Mutating a minibinder against an Emiliania huxleyi protein

The target is the calcineurin-like phosphoesterase domain-containing protein from Emiliania huxleyi.

Target sequence: MDHMQWYSVYGNHDYEAPDWRCGCLSDPKQCHQVQKHGARHRNTSWYMPSTYYHARPLPGVNIEVVALDMNAADASKSCPWLVQSEGCSPAQCLRTLAEREVASARMLRERVAANRGGNLLVVSHYPTDFLLGRRPGGIDTIGLLRSHETRISYFGGHRHATAAHESGYAGTASIAPNRNWLTGGGGGWACDGQQGFLVGEIMADGRAVNVETVLIDDARCCTDP

Starting binder sequence: MDEVEVEIDDDGRLYIAKVDDDMTAVEAEQDDKFVQILVTPDGSWLLWVNSDGDSLSEWFDDLDDVLDTLEENGFDVESLKFKLVDDDD

Folding the sequences together gives this model.
């Protein structure tokens, strides 16, 4: 088995509990999980140089990973109650998350323009309906994704299911469903037949294809030690 | 082009002035609701309202839309007293 690299993003629970101080740190490189960037575990490594970032996962293939930090969209979960005891006000946390949302939107716009003809794997903790109507820094994030939908594959979480991100389940985002997936079923939140992960292929031209769900059997899900 | 600035008058009311700095944040409380407004130097506004676990988080193109949204959500905007949110030392 060759080496596998994890391209990671923060969700609201990362800000809430294991890394509560990250919302208090103006420099995302000081965040605990970001500081683990480059750490190895067995045949894997952790790739997270910031809470938002882009990377080229495959030399010679015109594909980019674009990781967004959109936690300002769910700041009530990421900020107000966690930071009160450790020297960061909810107001400072919201400012920090808002800055990261603006930076994420600006980076997405820049990477779409710079990666001409190439494909982007856009990853975020949040499904695309959380982006609807948001204009961080004046940037219509969902509109930007829509304008480049033939080159973008979007992977979101937050909702505890593993599925194609279809209308009615994940909201009304106008990105075509076959390029928009929900991978929030990996956390084992419930044994409801929706837990699992996605498997896909990257073609030589950088397109992500054959994206399929791999669901965990409920009996195995509920047999944790 | 001049950057947008948020200033607070002696009565705690917001108004726009010229700025040459980074994102500015102001906050207020009314009843059991907490309000924060952020503005970027290029004039994008984030309104955040938190009340008993419910929240609103929305970006706007100008301050008037922020204030209109607060009024639509039951705030008495003329009685809100905003203060600047300071950075850590």
């Amino acid at each position: 088995m060759d080496h596998m690299q994890w391209y990671s993003v923060y969700g609201n629970h990362d800000y809430e509990a294991p890394d509560w101080r990250c919302g208090c740190l103006s420099d995302p490189k000081q965040c605990h999980q970001v500081q683990k960037h480059g750490a190895r575990h067995r045949n894997t490594s952790w790739y997270m140089p910031s809470t938002y970032y882009h990377a080229r996962p495959l030399p010679g293939v015109n594909i980019e990973v674009v990781a967004l930090d959109m936690n300002a969209a769910d700041a009530s979960k990421s900020c107000p109650w966690l930071v009160q005891s450790e020297g960061c006000s909810p107001a400072q946390c919201l400012r920090t998350l808002a800055e990261r949302e603006v930076a994420s939107a600006r980076m997405l716009r820049e990477r779409v323009a710079a990666n001409r003809g190439g494909n982007l794997l856009v990853v975020s903790h949040y499904p695309t309906d959380f982006l609807l109507g948001r204009r961080p820094g004046g940037i219509d994030t969902i509109g930007l994704l829509r304008s480049h939908e033939t080159r973008i594959s979007y992977f979101g979480g937050h909702r505890h299911a593993t599925a194609a991100h279809e209308s009615g389940y994940a909201g009304t985002a106008s990105i075509a469903p076959n390029r928009n997936w929900l991978t929030g079923g990996g956390g084992g939140w419930a044994c409801d037949g929706q837990q699992g992960f996605l498997v896909g292929e990257i073609m030589a031209d950088g397109r992500a294809v054959n994206v399929e769900t791999v669901l965990i059997d409920d009996a195995r899900c509920c047999t944790d030690p | 082009m001049d950057e947008v600035e948020v200033e607070i008058d002696d009565d705690g009311r917001l108004y726009i002035a010229k700025v040459d700095d980074d994102m500015t944040a102001v906050e207020a409380e009314q009843d059991d609701k907490f309000v924060q407004i952020l503005v970027t130097p290029d004039g994008s506004w984030l309104l955040w309202v938190n009340s008993d676990g419910d929240s609103l988080s929305e970006w706007f193109d100008d301050l008037d839309d922020v204030l209109d949204t607060l009024e639509e959500n039951g705030f008495d905007v003329e009685s809100l007293k905003f203060k600047l949110v300071d950075d850590d030392d």

All structures and outcomes described here are computed predictions, and none comes from an experiment.

Problem. The starting binder, our first working design, cannot be placed reliably on the target, so its contacts are unknown. What does lysine in place of Ser57, on its sixth strand, do?

Solution. The mutant is a poorer predicted binder and is discarded. It too lacks a reliable placement, so no contacts explain the result.

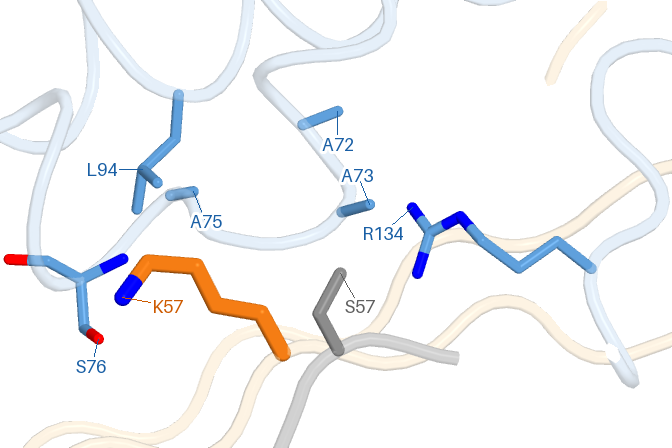
Lysine in place of Ser57 near target Ala72, Ala73 and Arg134, with the old side chain gray, the new one orange and target residues blue. In every panel, a dashed line is a polar contact in that particular model; the discussion ignores those that don't recur across predictions.

Problem. The same binder receives asparagine in place of Glu27 on strand 3 and, in loops, glutamate in place of Asp61 and tryptophan in place of Asp88. What follows?

Solution. The combination is predicted to be neutral and is not kept. How the binder sits remains uncertain.

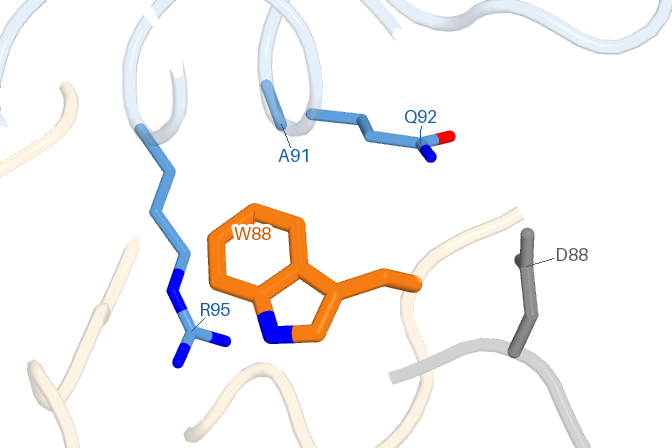
Tryptophan in place of Asp88 near target Ala91, Gln92 and Arg95, with the old binder overlaid on the new pose.

Problem. What about asparagine in place of Ser44, on strand 5, again with no known contacts to go on?

Solution. The modelled interaction gets stronger, and this mutant becomes the working design. It has a defined pose, with Asn44 resting against target Gly137 and hydrogen-bonding to the backbone of target Gly138. Glycines leave their backbone accessible, and an amide may reach it where the shorter serine cannot.

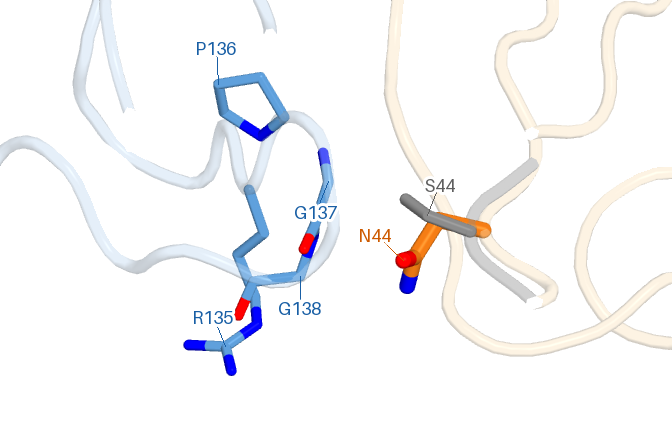
Asparagine in place of Ser44, with target residues Arg135 through Gly138.

Problem. The binder's loop residue Asp42 forms a salt bridge with target Arg106. Its Leu46, on strand 5, grazes target Leu94, Ala98 and Arg134. Its Trp59, on strand 6, lies against target Ala98, Val102 and Arg134 through Pro136, and hydrogen-bonds to Glu101. What happens with asparagine in place of Asp42, threonine in place of Leu46 and phenylalanine in place of Trp59?

Solution. This is a far poorer predicted binder, and it is dropped. No dependable pose remains. Losing a charge, some nonpolar surface and the indole hydrogen bond could each contribute.

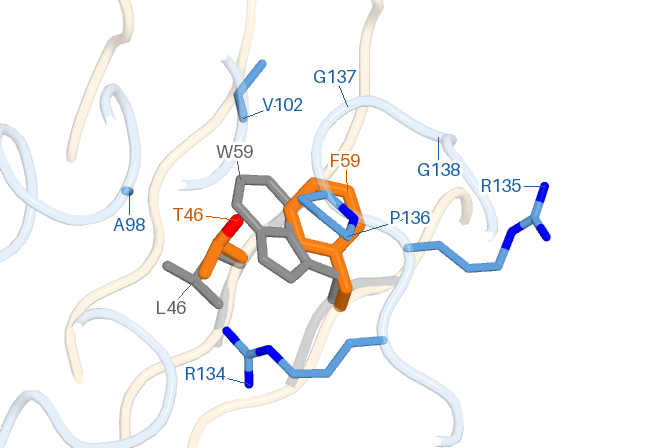
Phenylalanine in place of Trp59 and threonine in place of Leu46, overlaid on the earlier pose near target Ala98, Val102 and Arg134.

Problem. Binder Gln36, on strand 4, sits against target Ala91 and Leu94, while binder Glu27 and the terminal Asp89 brush target Ala91 and Gln92, respectively. How does a mutant fare with glutamine in place of Glu27, methionine in place of Gln36 and asparagine in place of Asp89?

Solution. The set is predicted to be beneficial and is carried forward. Met36 keeps the same partners, while Gln27 and Asn89 make no lasting contact. Methionine may suit this nonpolar patch, or shedding negative charge may help.

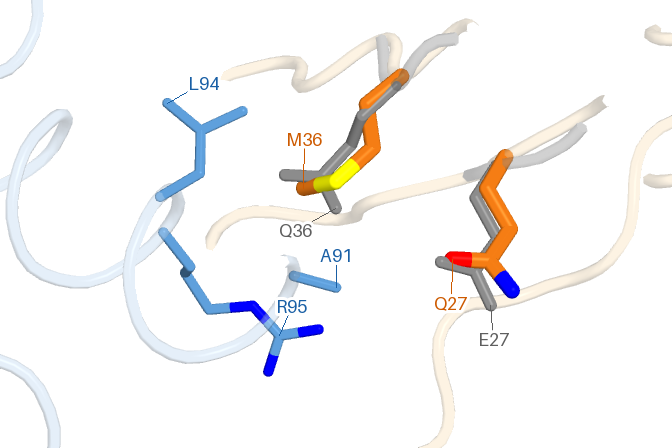
Methionine in place of Gln36 and glutamine in place of Glu27, near target Ala91, Leu94 and Arg95.

Problem. The working design's Asn44 rests on target Gly137. What is the effect of isoleucine in place of Asn44?

Solution. The modelled interaction gets much weaker, so Asn44 stays. The mutant has no trustworthy pose. Isoleucine is branched and its side chain cannot hydrogen-bond, which suggests that this target loop prefers a polar partner of suitable reach.

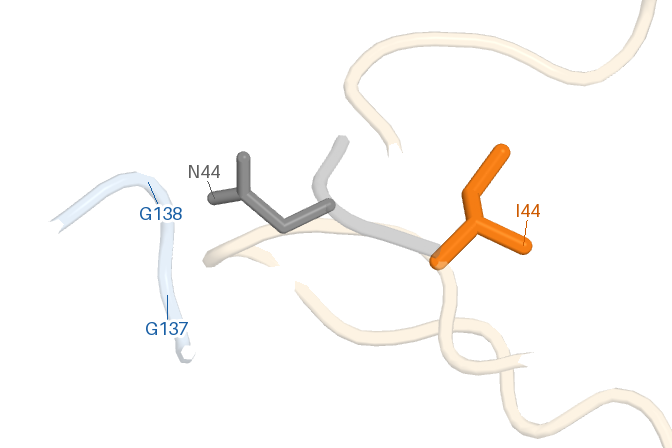
Isoleucine in place of Asn44, overlaid on the earlier pose beside target Gly137 and Gly138.

Problem. Along one target helix, the binder's loop residue Met23 touches Arg95, Ala98 and Glu99, its Met36 touches Ala91 and Leu94, and its Leu38, on strand 4, touches Leu94 and Arg95. What comes of phenylalanine in place of Met23, serine in place of Met36 and valine in place of Leu38?

Solution. The mutant is a far better predicted binder and becomes the working design. All three positions keep their partners, while Phe23 adds target Val102 and Val38 adds target Ala98. Binder Ala25 now meets target Ala91 and Arg95, and Gln27 hydrogen-bonds to target Ser89, although binder Ser55 loses its bond to target Ser76. Smaller side chains may let the sheet approach the helix as the aromatic ring extends coverage, but no single mutation can be credited.

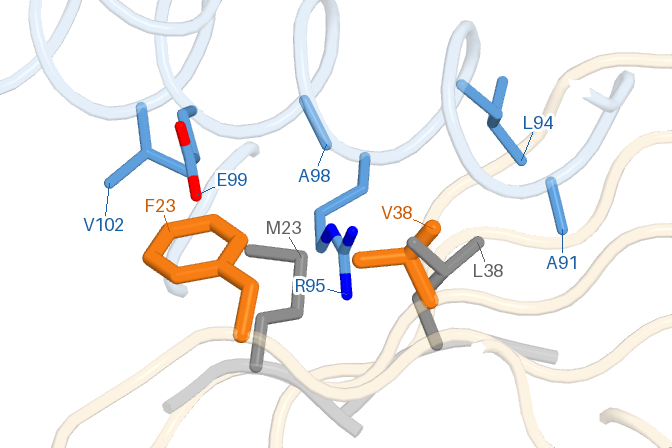
Phenylalanine in place of Met23 and valine in place of Leu38, with target Leu94, Arg95, Ala98 and Val102.

Problem. Binder Phe23 and Ser36 have the contacts just described, and its loop residue Pro41 has no persistent partner. What results from isoleucine in place of Phe23, leucine in place of Ser36 and aspartate in place of Pro41?

Solution. Together they are predicted to be strongly deleterious and are discarded. Ile23 gains a backbone hydrogen bond to target Arg95 but loses Ala98 and Val102. Leu36 retains its position's partners, and Asp41 only grazes target Arg106. Binder Ala25, Gln27 and Val38 lose their contacts with target Ala91, Ser89 and Leu94, respectively. Removing the ring while adding bulk on the sheet plausibly loosens the fit.

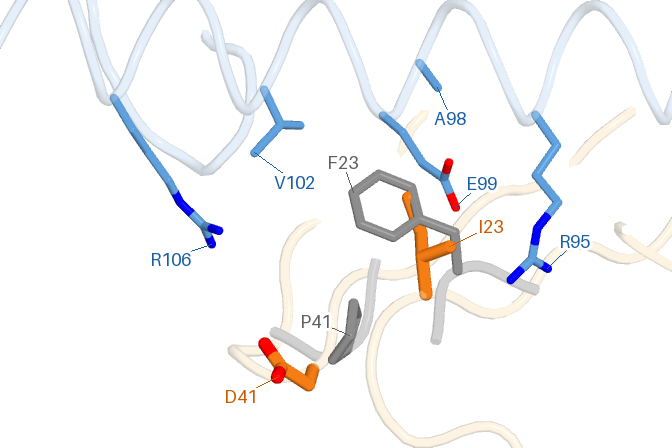
Isoleucine in place of Phe23 and aspartate in place of Pro41, with target Arg95, Ala98, Val102 and Arg106.

Problem. Binder Asp42 pairs with target Arg106. Does glutamate in place of Asp42 matter?

Solution. It is predicted to be neutral, and Asp42 stays. Glutamate forms the same salt bridge, so either length of acidic side chain appears acceptable.

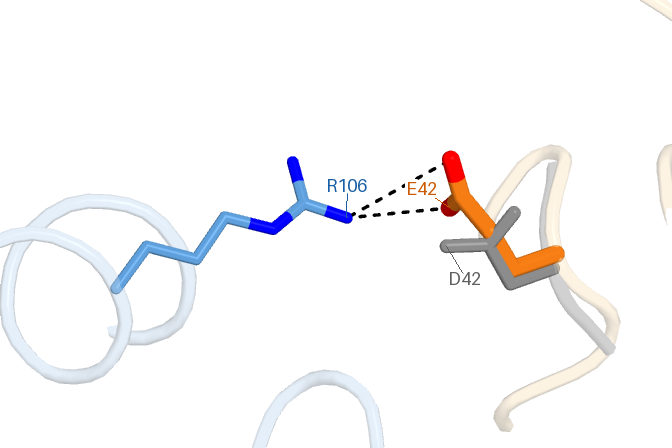
Glutamate in place of Asp42, with target Arg106.

Problem. Binder Val85, in a loop, leans on target Ala91 and Gln92. How does glutamate in place of Val85 fare?

Solution. The modelled interaction is essentially unchanged, and Val85 is retained. Glu85 keeps those partners, adding a salt bridge to target Arg95 and a backbone hydrogen bond to target Ser89, while binder Phe34 meets target Pro90. However, binder Asp87 loses its bridge to Arg95 and Gln27 its bond to Ser89, so gains and losses may cancel.

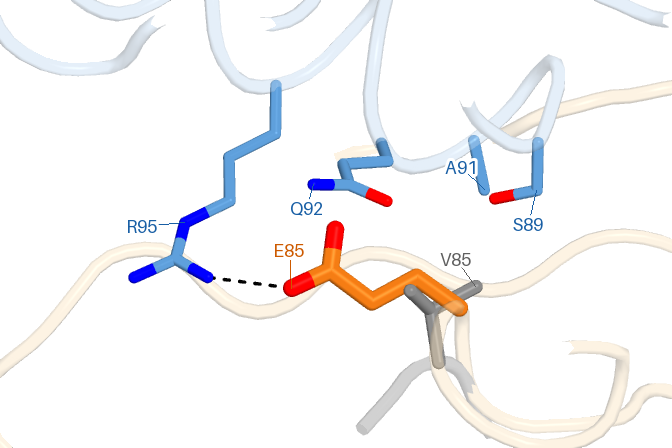
Glutamate in place of Val85, with target Ser89, Ala91, Gln92 and Arg95.

Problem. Binder Ile37, on strand 4, only skims target Leu94. What does alanine in place of Ile37 do?

Solution. Predicted binding is about the same, and the mutation is not adopted. Ala37 still skims Leu94. Binder Asp61 gains a salt bridge to target Arg135, while binder Gln27 and Ser57 lose hydrogen bonds to target Ser89 and Arg134, and Ser36 parts from target Leu94. The side chain at position 37 probably contributes little directly.

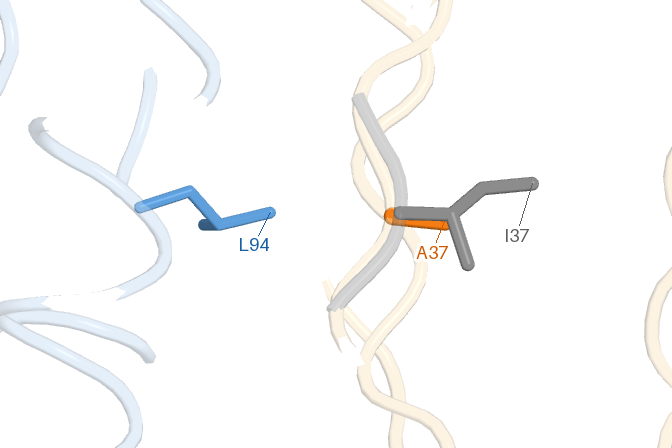
Alanine in place of Ile37, with target Leu94.

Problem. Binder Leu46 now nestles against target Leu94 and Ala98. What happens with glutamate in place of Leu46?

Solution. The mutant is a much poorer predicted binder, so Leu46 stays. The pose becomes uncertain, probably because burying a carboxylate against nonpolar side chains strips away its water without compensation.

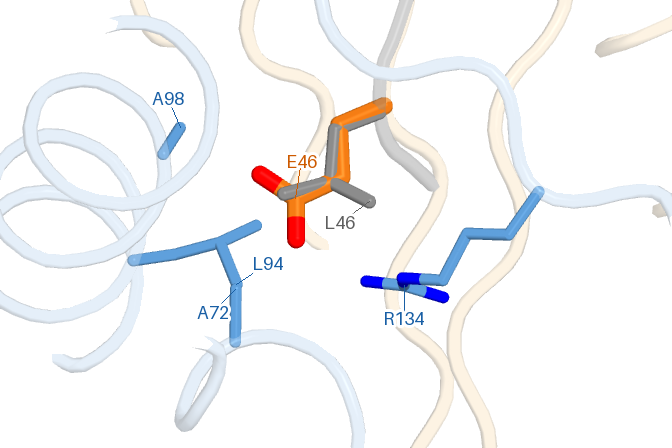
Glutamate in place of Leu46, overlaid on the earlier pose near target Ala72, Leu94, Ala98 and Arg134.

Problem. Binder Asn50, on strand 5, has no consistent contact with the target. What happens with glutamate in place of Asn50?

Solution. The mutation is predicted to be beneficial and joins the working design. Glu50 lightly brushes target Ser76, and binder Phe34 meets target Pro90, while binder Gln27 and Ser36 let go of target Ser89 and Leu94. These shifts do not clearly explain the gain.

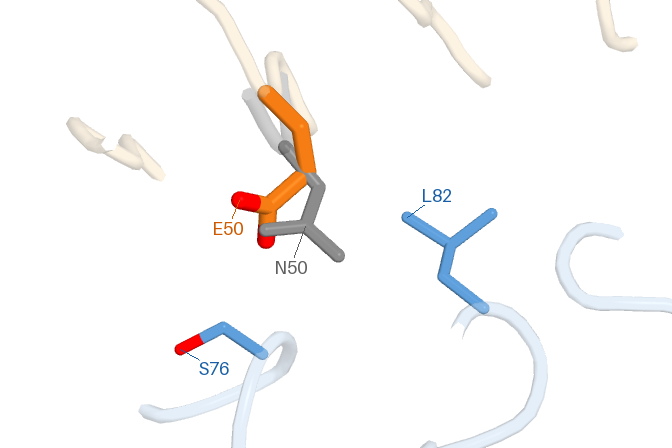
Glutamate in place of Asn50, with target Ser76 and Leu82.

Problem. Of the binder's loop residues Asp2, Asp42 and Asp62, only Asp42 holds a target partner, Arg106. What follows from serine in place of Asp2, glutamate in place of Asp42 and threonine in place of Asp62?

Solution. The modelled interaction stays about level, and none is kept. Glu42 preserves the salt bridge, while Ser2 and Thr62 remain unengaged, which likely accounts for the result.

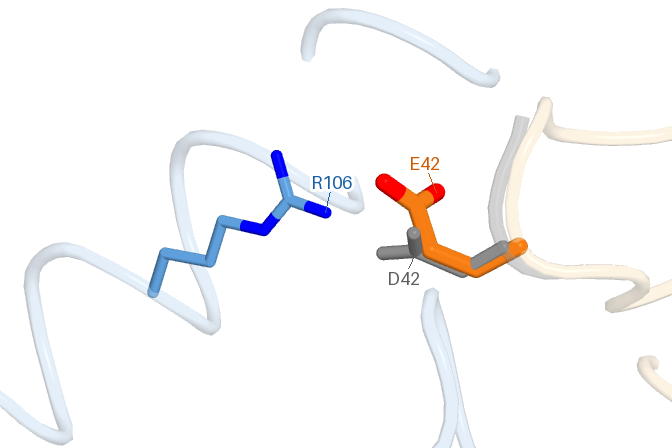
Glutamate in place of Asp42, beside target Arg106.

Problem. Binder Phe34, on strand 4, touches target Pro90, and Val38 lies against target Leu94, Arg95 and Ala98. The binder's loop residue Asp87 forms a salt bridge with that arginine. What do leucine in place of Phe34, lysine in place of Val38 and proline in place of Asp87 do?

Solution. They are predicted to be highly deleterious as a set and are dropped. The binder can no longer be placed reliably. Lysine would bring positive charge into a largely nonpolar site beside an arginine, though the lost ring and salt bridge may also matter.

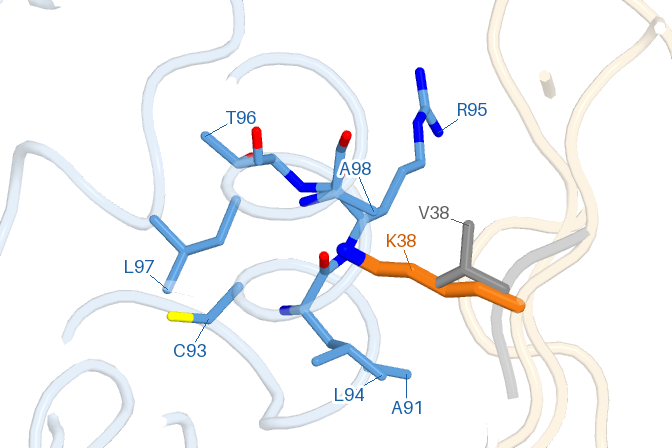
Lysine in place of Val38, overlaid on the earlier pose near target Leu94, Arg95 and Ala98.

Problem. Binder Phe23 and Val38 cover the target helix between Leu94 and Val102, while Trp59 spans that helix and the target's Arg134 loop, hydrogen-bonding to Glu101. What about isoleucine in place of Phe23, leucine in place of Val38 and phenylalanine in place of Trp59?

Solution. The modelled interaction gets far weaker, and the working design stands. No credible pose remains. Earlier designs held a pose with Leu38, whereas Ile23 and Phe59 each appeared in another much poorer predicted binder. That casts suspicion on them, although neither is tested alone.

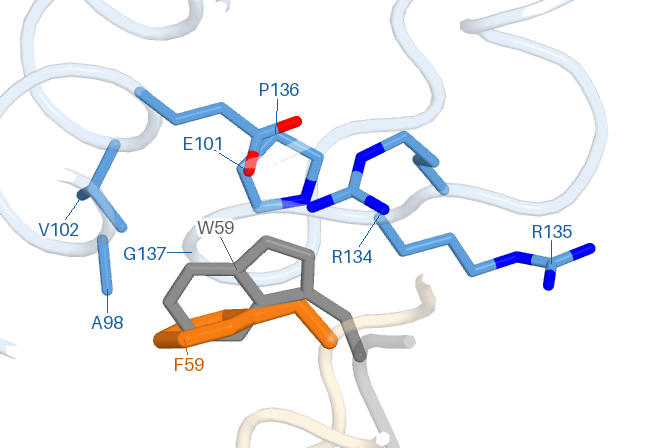
Phenylalanine in place of Trp59, with target Ala98, Glu101, Val102 and Arg134 through Gly137.

The best design overall is a far better predicted binder than the start, with a confidently modelled interface. It carries the new residues Phe23, Gln27, Ser36, Val38, Asn44, Glu50 and Asn89.

Final binder sequence: MDEVEVEIDDDGRLYIAKVDDDFTAVQAEQDDKFVSIVVTPDGNWLLWVESDGDSLSEWFDDLDDVLDTLEENGFDVESLKFKLVDDDN

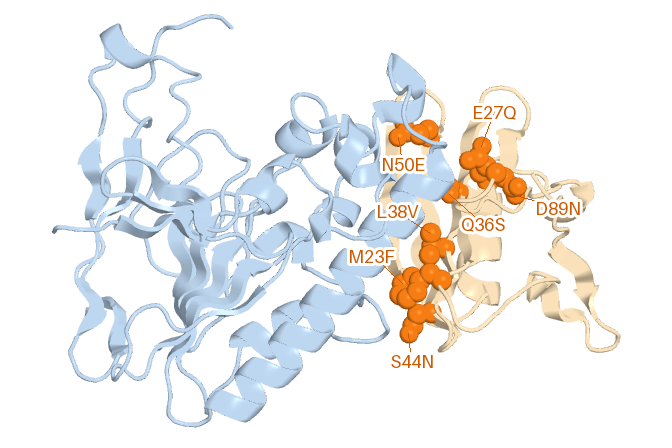
The final complex, with the target pale blue, the binder pale orange and side chains that differ from the start as orange spheres.

The predictions favor a binder that lays a largely nonpolar sheet along the target helix from Pro90 to Val102. On the binder, this means compact residues at Ala25, Ser36 and Val38, a hydrophobic Leu46, and aromatic rings at Phe23 and Phe34. Its Trp48, never varied, covers target Ala75, Ser76, Cys79, Pro90 and Leu94, while its Trp59 links the helix to the target's Arg134 loop and hydrogen-bonds to Glu101.

Around that core, the models favor an amide at binder position 44 for target Gly137 and Gly138, a small polar Ser57 for target Ala72 and Arg134, and acids at binder positions 42 and 87 for target Arg106 and Arg95. Glutamate is also favored at binder position 50, for unclear reasons, while positions 37 and 85 tolerate the changes tried. The predictions argue against glutamate at binder position 46, isoleucine at 44 and lysine at 57. Less certainly, because the evidence comes from combined mutations, they disfavor lysine at 38, renewed bulk at 36, and trading Phe23 or Trp59 for smaller side chains.